A nanobody against a winged helix-turn-helix transcriptional regulator

The starting design was a nanobody whose three CDR loops sat against a mostly helical patch of a winged helix-turn-helix transcriptional regulator from the Terrabacteria group. Every structure and binding outcome here came from prediction rather than experiment. Residues are numbered sequentially along each chain, not by an antibody scheme.

Target sequence: MPKRQDDVLSGVLNDVLADKIIEVIQNDPKITQVELVKILNIPYRSLQRKMDEMKDSGRIERIGGKRYGHWKINE

Starting nanobody: QVQLVESGGGLVQAGDSLRLSCAASGRTDIISYVAWFRQAPGKEREFVAAIFWLIGNTYYADSVRGRFTISKDNAKNTVNLRMNSLKSEDTAIYYCAAREFGGGRDLDRPENYNYWGQGTQVTVSS

Modelled complex:
Amino acid sequence: MPKRQDDVLSGVLNDVLADKIIEVIQNDPKITQVELVKILNIPYRSLQRKMDEMKDSGRIERIGGKRYGHWKINE
Amino acid sequence: QVQLVESGGGLVQAGDSLRLSCAASGRTDIISYVAWFRQAPGKEREFVAAIFWLIGNTYYADSVRGRFTISKDNAKNTVNLRMNSLKSEDTAIYYCAAREFGGGRDLDRPENYNYWGQGTQVTVSS
């Protein structure tokens, strides 16, 4: 089935880890992946993989580099 | 599921302080925000304050900003509302509410909250 906006709402939006990452970024856009690992209490490689997926799909974007940048959430 | 139990309500004089507590139990790992709402007689529930469970960012209604402080006690899984400089217009039933992750950004809408406590009465006399 093609992925449409309604499929996104019913399938992807129920992804609990992605939801947690999004809401943490909403509250702290400058957060680093190291800090996220501590807050979410998950393995670093698991977080890195999930965030790479979210970046590749265009849901999030890192602006201004790793040290002094911030995350942008794309609706 | 999440269960919420409020405590700390009572009768106080204008200008007094009061501290409400909300004890959360059950599946607290799914909580994104905990909020306080209040409802005065004949009025709809109105947003008071919210706290993001994971980090502790706080948000306040304009009517209480500077007077009320929401905080979280991580050790006890409780959210507190410290109410200073109470006014007669703060008289209401105060409800604790919790919201799951994935609910969007509108923190001030009661319909966006999945779990509710029983409410605790706060009465401020002149």

In CDR1, Ser32 hydrogen-bonded to target Glu23 and Tyr33 to target Asn27. CDR2 laid Phe52 across the target's Glu23, Val24 and Asn27, rested Leu54 and Ile55 on its Ile39, and hydrogen-bonded to its Asn27 through Asn57 and Tyr59. In CDR3, Phe101, Gly102 and Arg105 met the target between Asp19 and Gln26. Each candidate made one replacement in the nanobody and was compared with the parent sequence, the best design up to that point.

The first candidate, Arg105→Tyr, replaced a side chain that lay against target Gln26. Predicted binding was reduced. The tyrosine still packed there and even hydrogen-bonded to Gln26, so the contacts did not explain the loss.

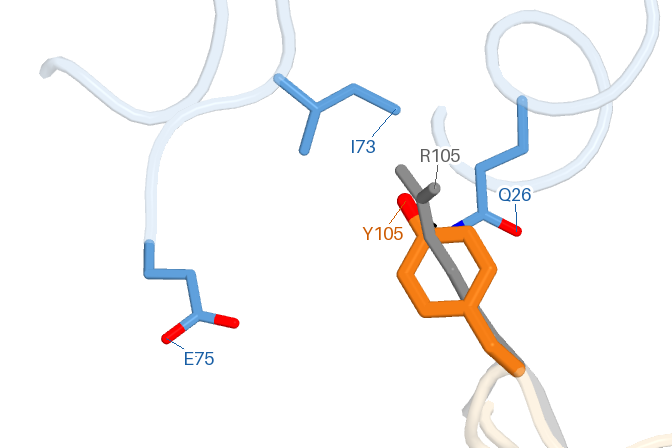
Arg105→Tyr near target Gln26, Ile73 and Glu75, with the old side chain gray, the new one orange and target residues blue. In every panel, a dashed line is a polar contact in that particular model; the text goes by what most predictions agree on, which may be fewer bonds.

Leu54→Lys changed one of the two residues resting on target Ile39. The calculation strongly disfavored it and could not place the nanobody with confidence. A charged amine was probably a poor partner for the hydrocarbon side chain of isoleucine.

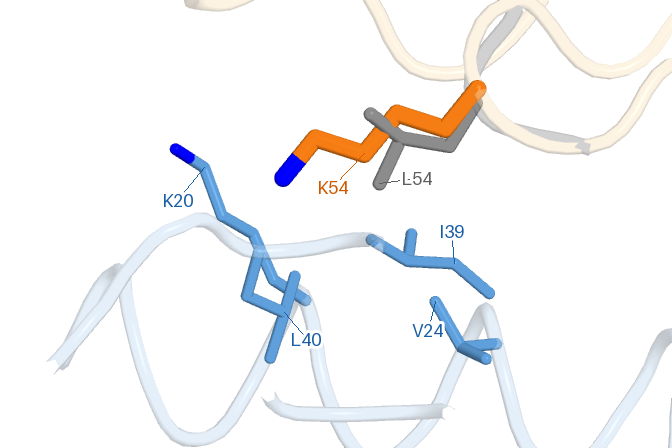
Leu54→Lys laid onto the parent's pose, with target Lys20, Val24, Ile39 and Leu40.

Phe52→Lys removed the ring spanning target Glu23, Val24 and Asn27. Predicted binding was greatly reduced. The lysine formed a salt bridge with Glu23, but the pose shifted: Leu54 and Ile55 found new contacts, Ile55 left target Ile39, and Ser32 and Tyr33 lost their hydrogen bonds. One ion pair apparently could not stand in for a broad, flat packing surface.

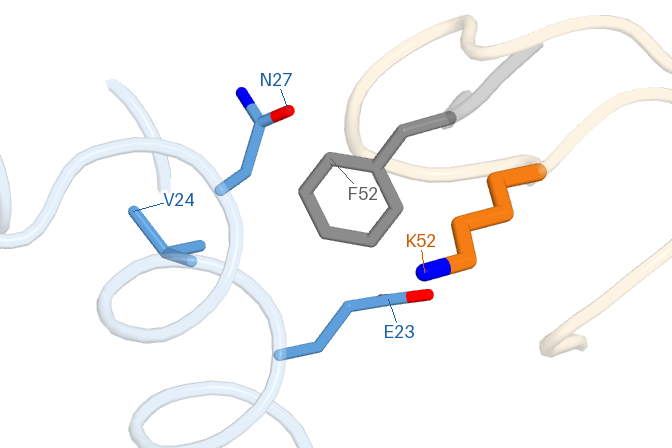
Phe52→Lys with target Glu23, Val24 and Asn27.

Next came Gly102→Thr, at a residue whose backbone hydrogen-bonded to target Glu23. This was favored by the calculation and became the parent sequence. The threonine kept that bond, and neighboring Gly103 gained a backbone hydrogen bond to target Gln26. A beta-branched residue allows far fewer conformations than glycine, so it may have steadied the loop in a shape that presented its backbone to the helix.

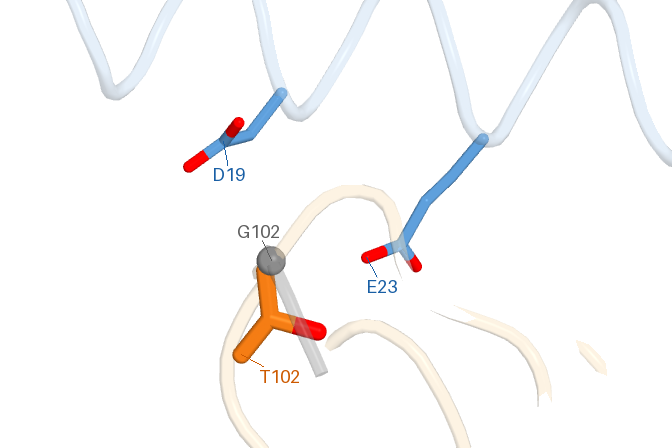
Gly102→Thr with target Asp19 and Glu23.

Ser32→Gly took away the serine that hydrogen-bonded to target Glu23. Predicted binding was sharply reduced. The glycine made no lasting contact, and although Thr102 and the Gly104 backbone picked up bonds to Glu23 and Ile55 reached target Val24, these did not compensate. The hydroxyl seemed to be an important partner for the carboxylate.

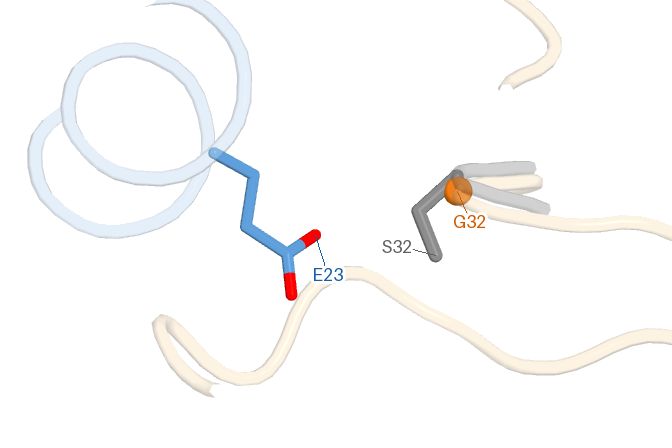
Ser32→Gly with target Glu23.

In Phe101→Lys, the residue replaced had packed against target Asp19, Lys20 and Glu23. The candidate was heavily disfavored by the calculation, and no reliable pose emerged. Two nearby acids might seem to invite a lysine, but the ring was probably using the nonpolar stems of these charged residues, and an amine would also have faced the positive charge of Lys20.

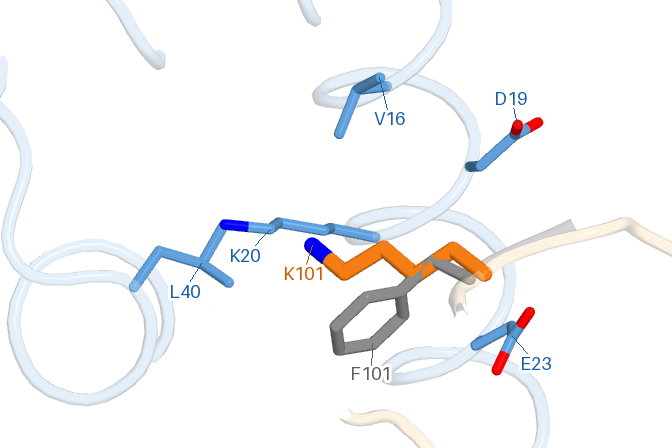
Phe101→Lys laid onto the parent's pose, with target Val16, Asp19, Lys20, Glu23 and Leu40.

Gly103→Tyr put a large side chain where the backbone hydrogen-bonded to target Glu23 and Gln26. Predicted binding was much reduced. The tyrosine packed on target Ile22, but both backbone bonds disappeared, as did those from Ser32 and Thr102 to Glu23, with only Tyr33 gaining one. The loop likely needed glycine's small size or backbone freedom to lie so close to the helix.

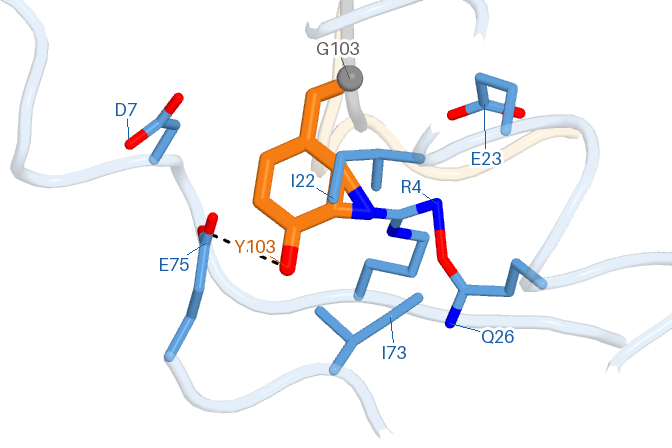
Gly103→Tyr with the parent laid onto the new pose, near target residues including Ile22, Glu23 and Gln26.

Phe101→Tyr added a single hydroxyl to the ring lying on target Asp19, Lys20 and Glu23. The calculation disfavored it by a wide margin. The ring touched the same three residues, yet Ser32, Thr102 and Gly103 all lost their hydrogen bonds to Glu23, which Tyr33 engaged instead. Taken with the lysine result, this suggested a snug site with little tolerance for a polar tip.

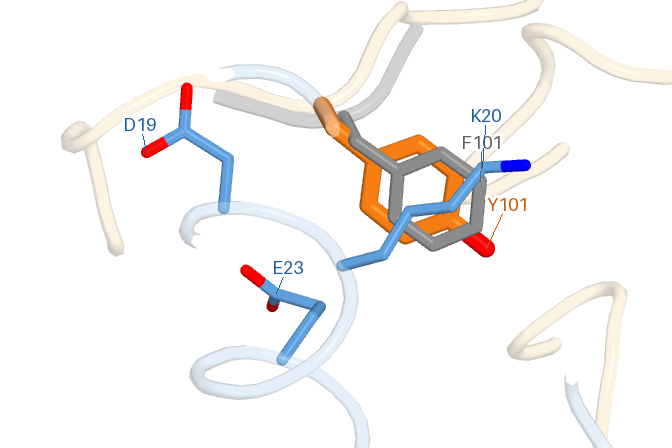
Phe101→Tyr with target Asp19, Lys20 and Glu23.

Asn57→Glu altered a residue that packed against target Asn27 and hydrogen-bonded to its backbone. Predicted binding was greatly reduced, and the model settled on no dependable arrangement. Glutamate is longer than asparagine and lacks its donor group, and either difference could have spoiled this close contact.

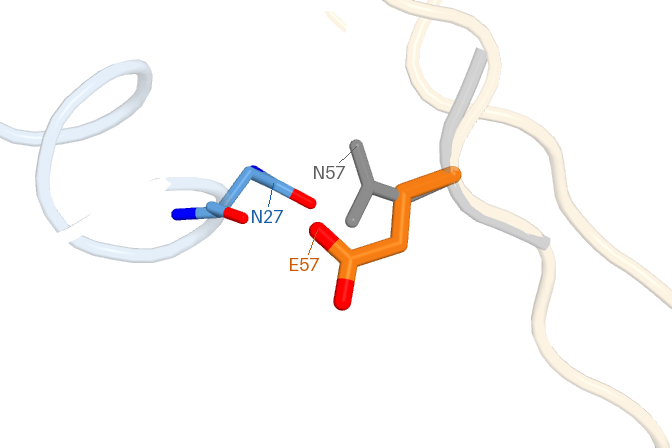
Asn57→Glu laid onto the parent's pose, with target Asn27.

Phe52→Ile offered an aliphatic side chain in place of the ring covering target Glu23, Val24 and Asn27. It was strongly disfavored by the calculation, leaving the binding mode uncertain. Since lysine had also fared badly here, the position seemed to depend on the shape and reach of the ring, beyond hydrophobicity alone.

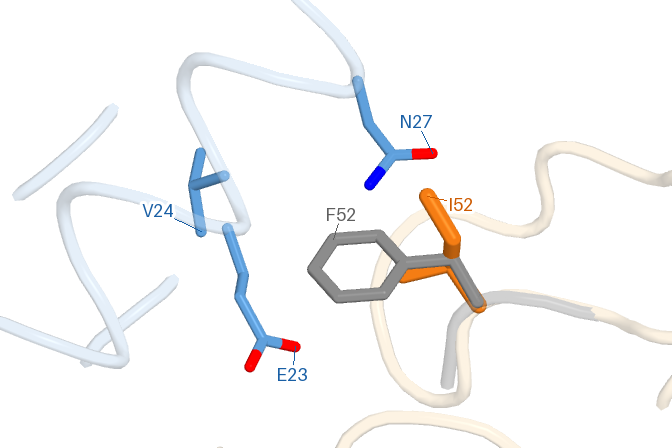
Phe52→Ile laid onto the parent's pose, with target Glu23, Val24 and Asn27.

Asp29→Glu lengthened a CDR1 residue that only grazed target Lys20. Predicted binding was essentially unchanged, and the parent sequence was retained. The glutamate was just as peripheral, so a replacement that preserved the charge presumably had little to alter.

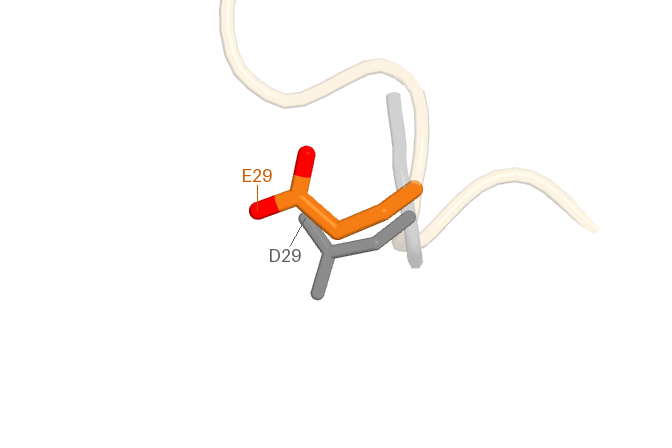
Asp29→Glu, with no target residue near enough to be drawn.

Gly104→Lys added a side chain at a position that just brushed target Glu23 and Gln26. Predicted binding was improved, and this candidate, carrying Thr102 and Lys104, became the parent sequence. The lysine remained at the fringe and formed no salt bridge, so direct contacts did not account for the gain. A less flexible loop or a longer-range attraction to the acidic patch may have contributed.

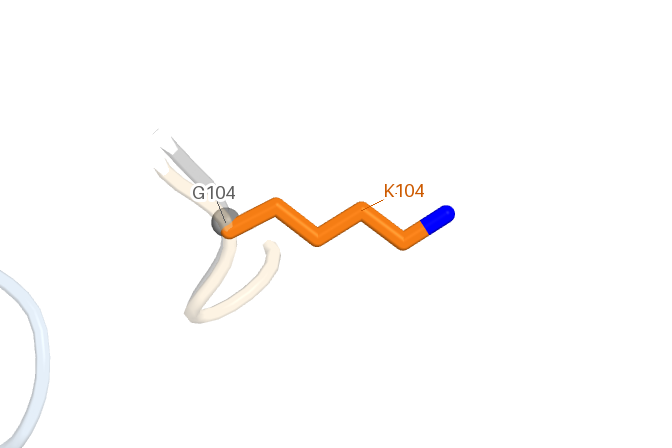
Gly104→Lys, with no target residue close enough to appear.

Arg99→Gln neutralized a residue that made only glancing contact with target Glu23. The calculation disfavored it severely. The glutamine had no consistent contact, and Ser32, Thr102 and Gly103 lost their bonds to Glu23, which paired with Tyr33 and Arg105 instead. Arg99 may have supported the original network through its charge or by shaping CDR3, despite hardly meeting the target itself.

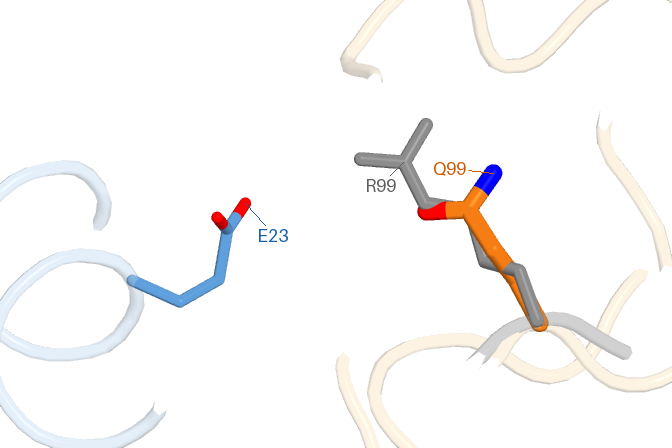
Arg99→Gln with target Glu23.

Ser32→Val exchanged the hydroxyl bonded to target Glu23 for a branched hydrocarbon. Predicted binding was steeply reduced, with no trustworthy pose. Valine, like glycine, had no side-chain donor to offer the carboxylate, and its bulk may also have crowded the site.

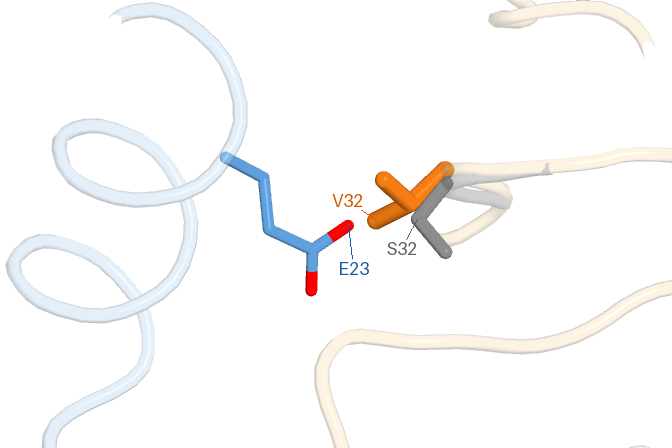
Ser32→Val laid onto the parent's pose, with target Glu23.

Asn57→Arg placed a long, positive side chain where asparagine had packed on target Asn27 and bonded to its backbone. This was strongly disfavored by the calculation, which found no convincing placement. With both charges now having fared poorly, the likely requirement was a short, neutral group that fitted at the end of the helix.

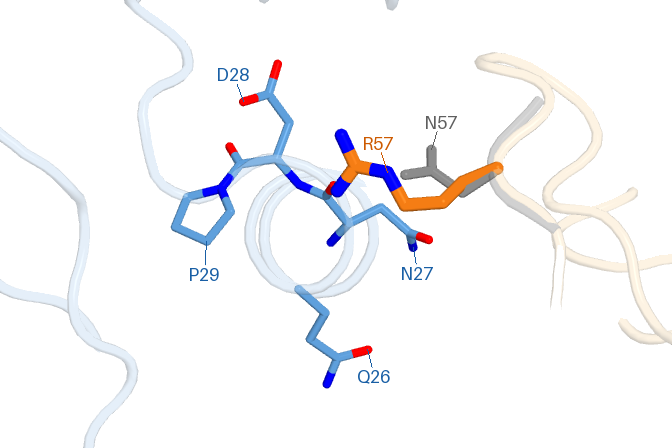
Asn57→Arg laid onto the parent's pose, with target Gln26, Asn27, Asp28 and Pro29.

Leu54→Ala trimmed a side chain that packed on target Ile39. Predicted binding was reduced, though less drastically than with the earlier lysine. The alanine scarcely reached Ile39. Giving up hydrophobic contact here appeared to be costly, and introducing a charge more so.

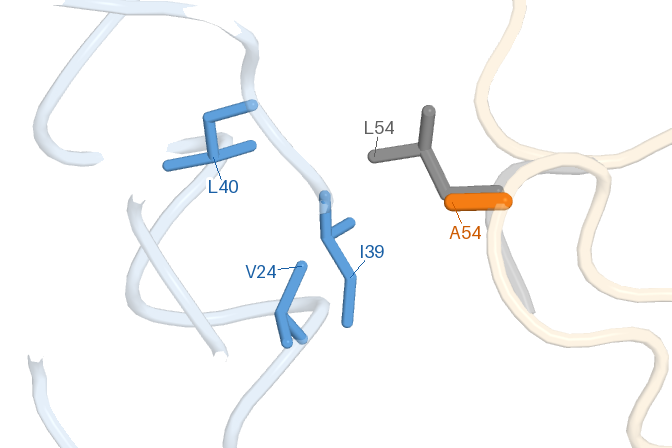
Leu54→Ala with target Val24, Ile39 and Leu40.

Ser32→Ala removed just the hydroxyl that bonded to target Glu23. The calculation disfavored it heavily, and the methyl group made only marginal contact with the glutamate. Alanine is close to serine in size, so this result, alongside glycine and valine, pointed to the hydrogen bond as what mattered.

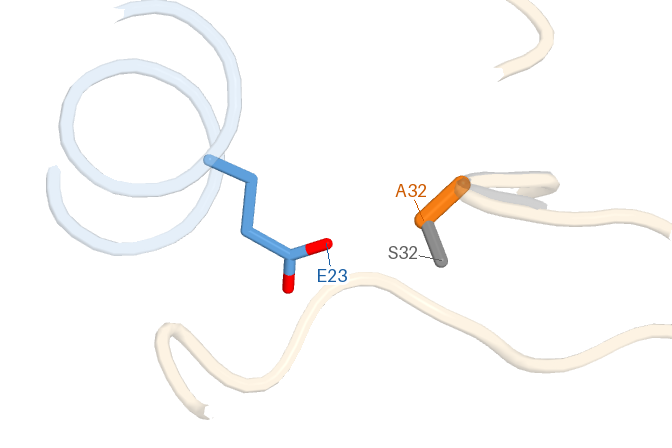
Ser32→Ala with target Glu23.

Thr102→Gly restored the original residue, now with Lys104 present, at a position whose backbone bonded to target Glu23. Predicted binding was greatly reduced. That bond survived and Ile55 gained contact with target Val24, but Gly103 lost its backbone bond to target Gln26. This mirrored the earlier gain and supported the idea that threonine helped position its neighbor.

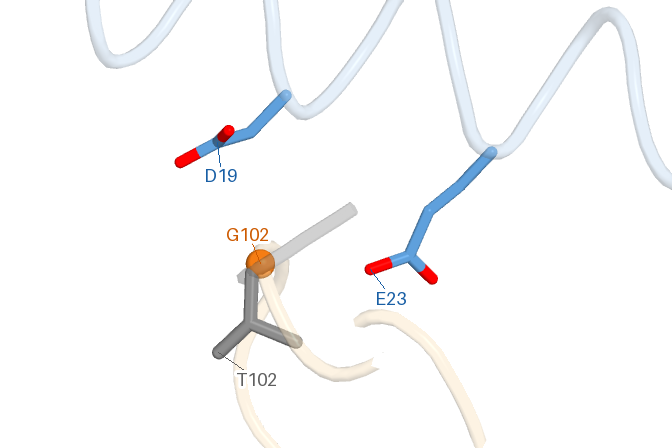
Thr102→Gly with target Asp19 and Glu23.

The best design overall carried Gly102→Thr + Gly104→Lys. Its predicted binding was greatly improved over the start, and its interface was modelled with confidence.

Final nanobody: QVQLVESGGGLVQAGDSLRLSCAASGRTDIISYVAWFRQAPGKEREFVAAIFWLIGNTYYADSVRGRFTISKDNAKNTVNLRMNSLKSEDTAIYYCAAREFTGKRDLDRPENYNYWGQGTQVTVSS

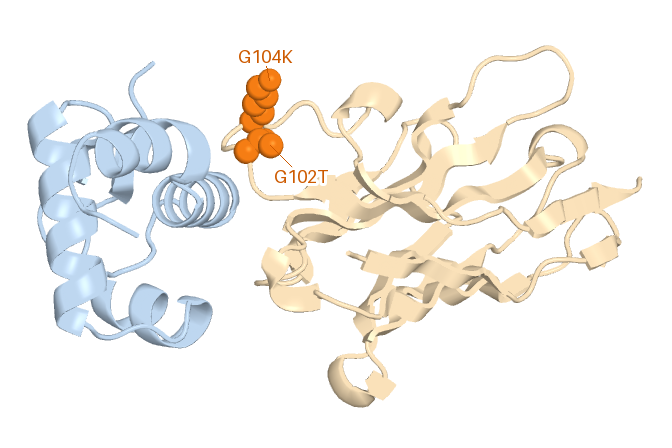
The final complex, with the target pale blue, the nanobody pale orange and the side chains from Gly102→Thr + Gly104→Lys as orange spheres.

The predictions favored a binder that surrounded target Glu23 with well-placed hydrogen bonds, from a serine hydroxyl at nanobody position 32 and the backbone of positions 102 and 103. That stretch of CDR3 did best with threonine at 102, glycine at 103 and lysine at 104, backed by arginine at 99 and with arginine at 105 packing on target Gln26 and bonding to its backbone. Target Asn27 was served by a short, neutral asparagine at 57, together with Tyr33 and Tyr59, neither of which was varied. For packing, the calculation preferred phenylalanine at both 52 and 101, and a full-sized hydrophobic side chain at 54, beside Ile55, to cover target Ile39.

The changes to avoid, by these predictions, were charges at 52, 54, 57 or 101, a hydroxyl on the ring at 101, loss of the ring at 52 or the hydroxyl at 32, bulk at 103, and neutralizing 99 with glutamine. A new salt bridge or packing contact did not pay when it came at the expense of the existing hydrogen bonds to target Glu23.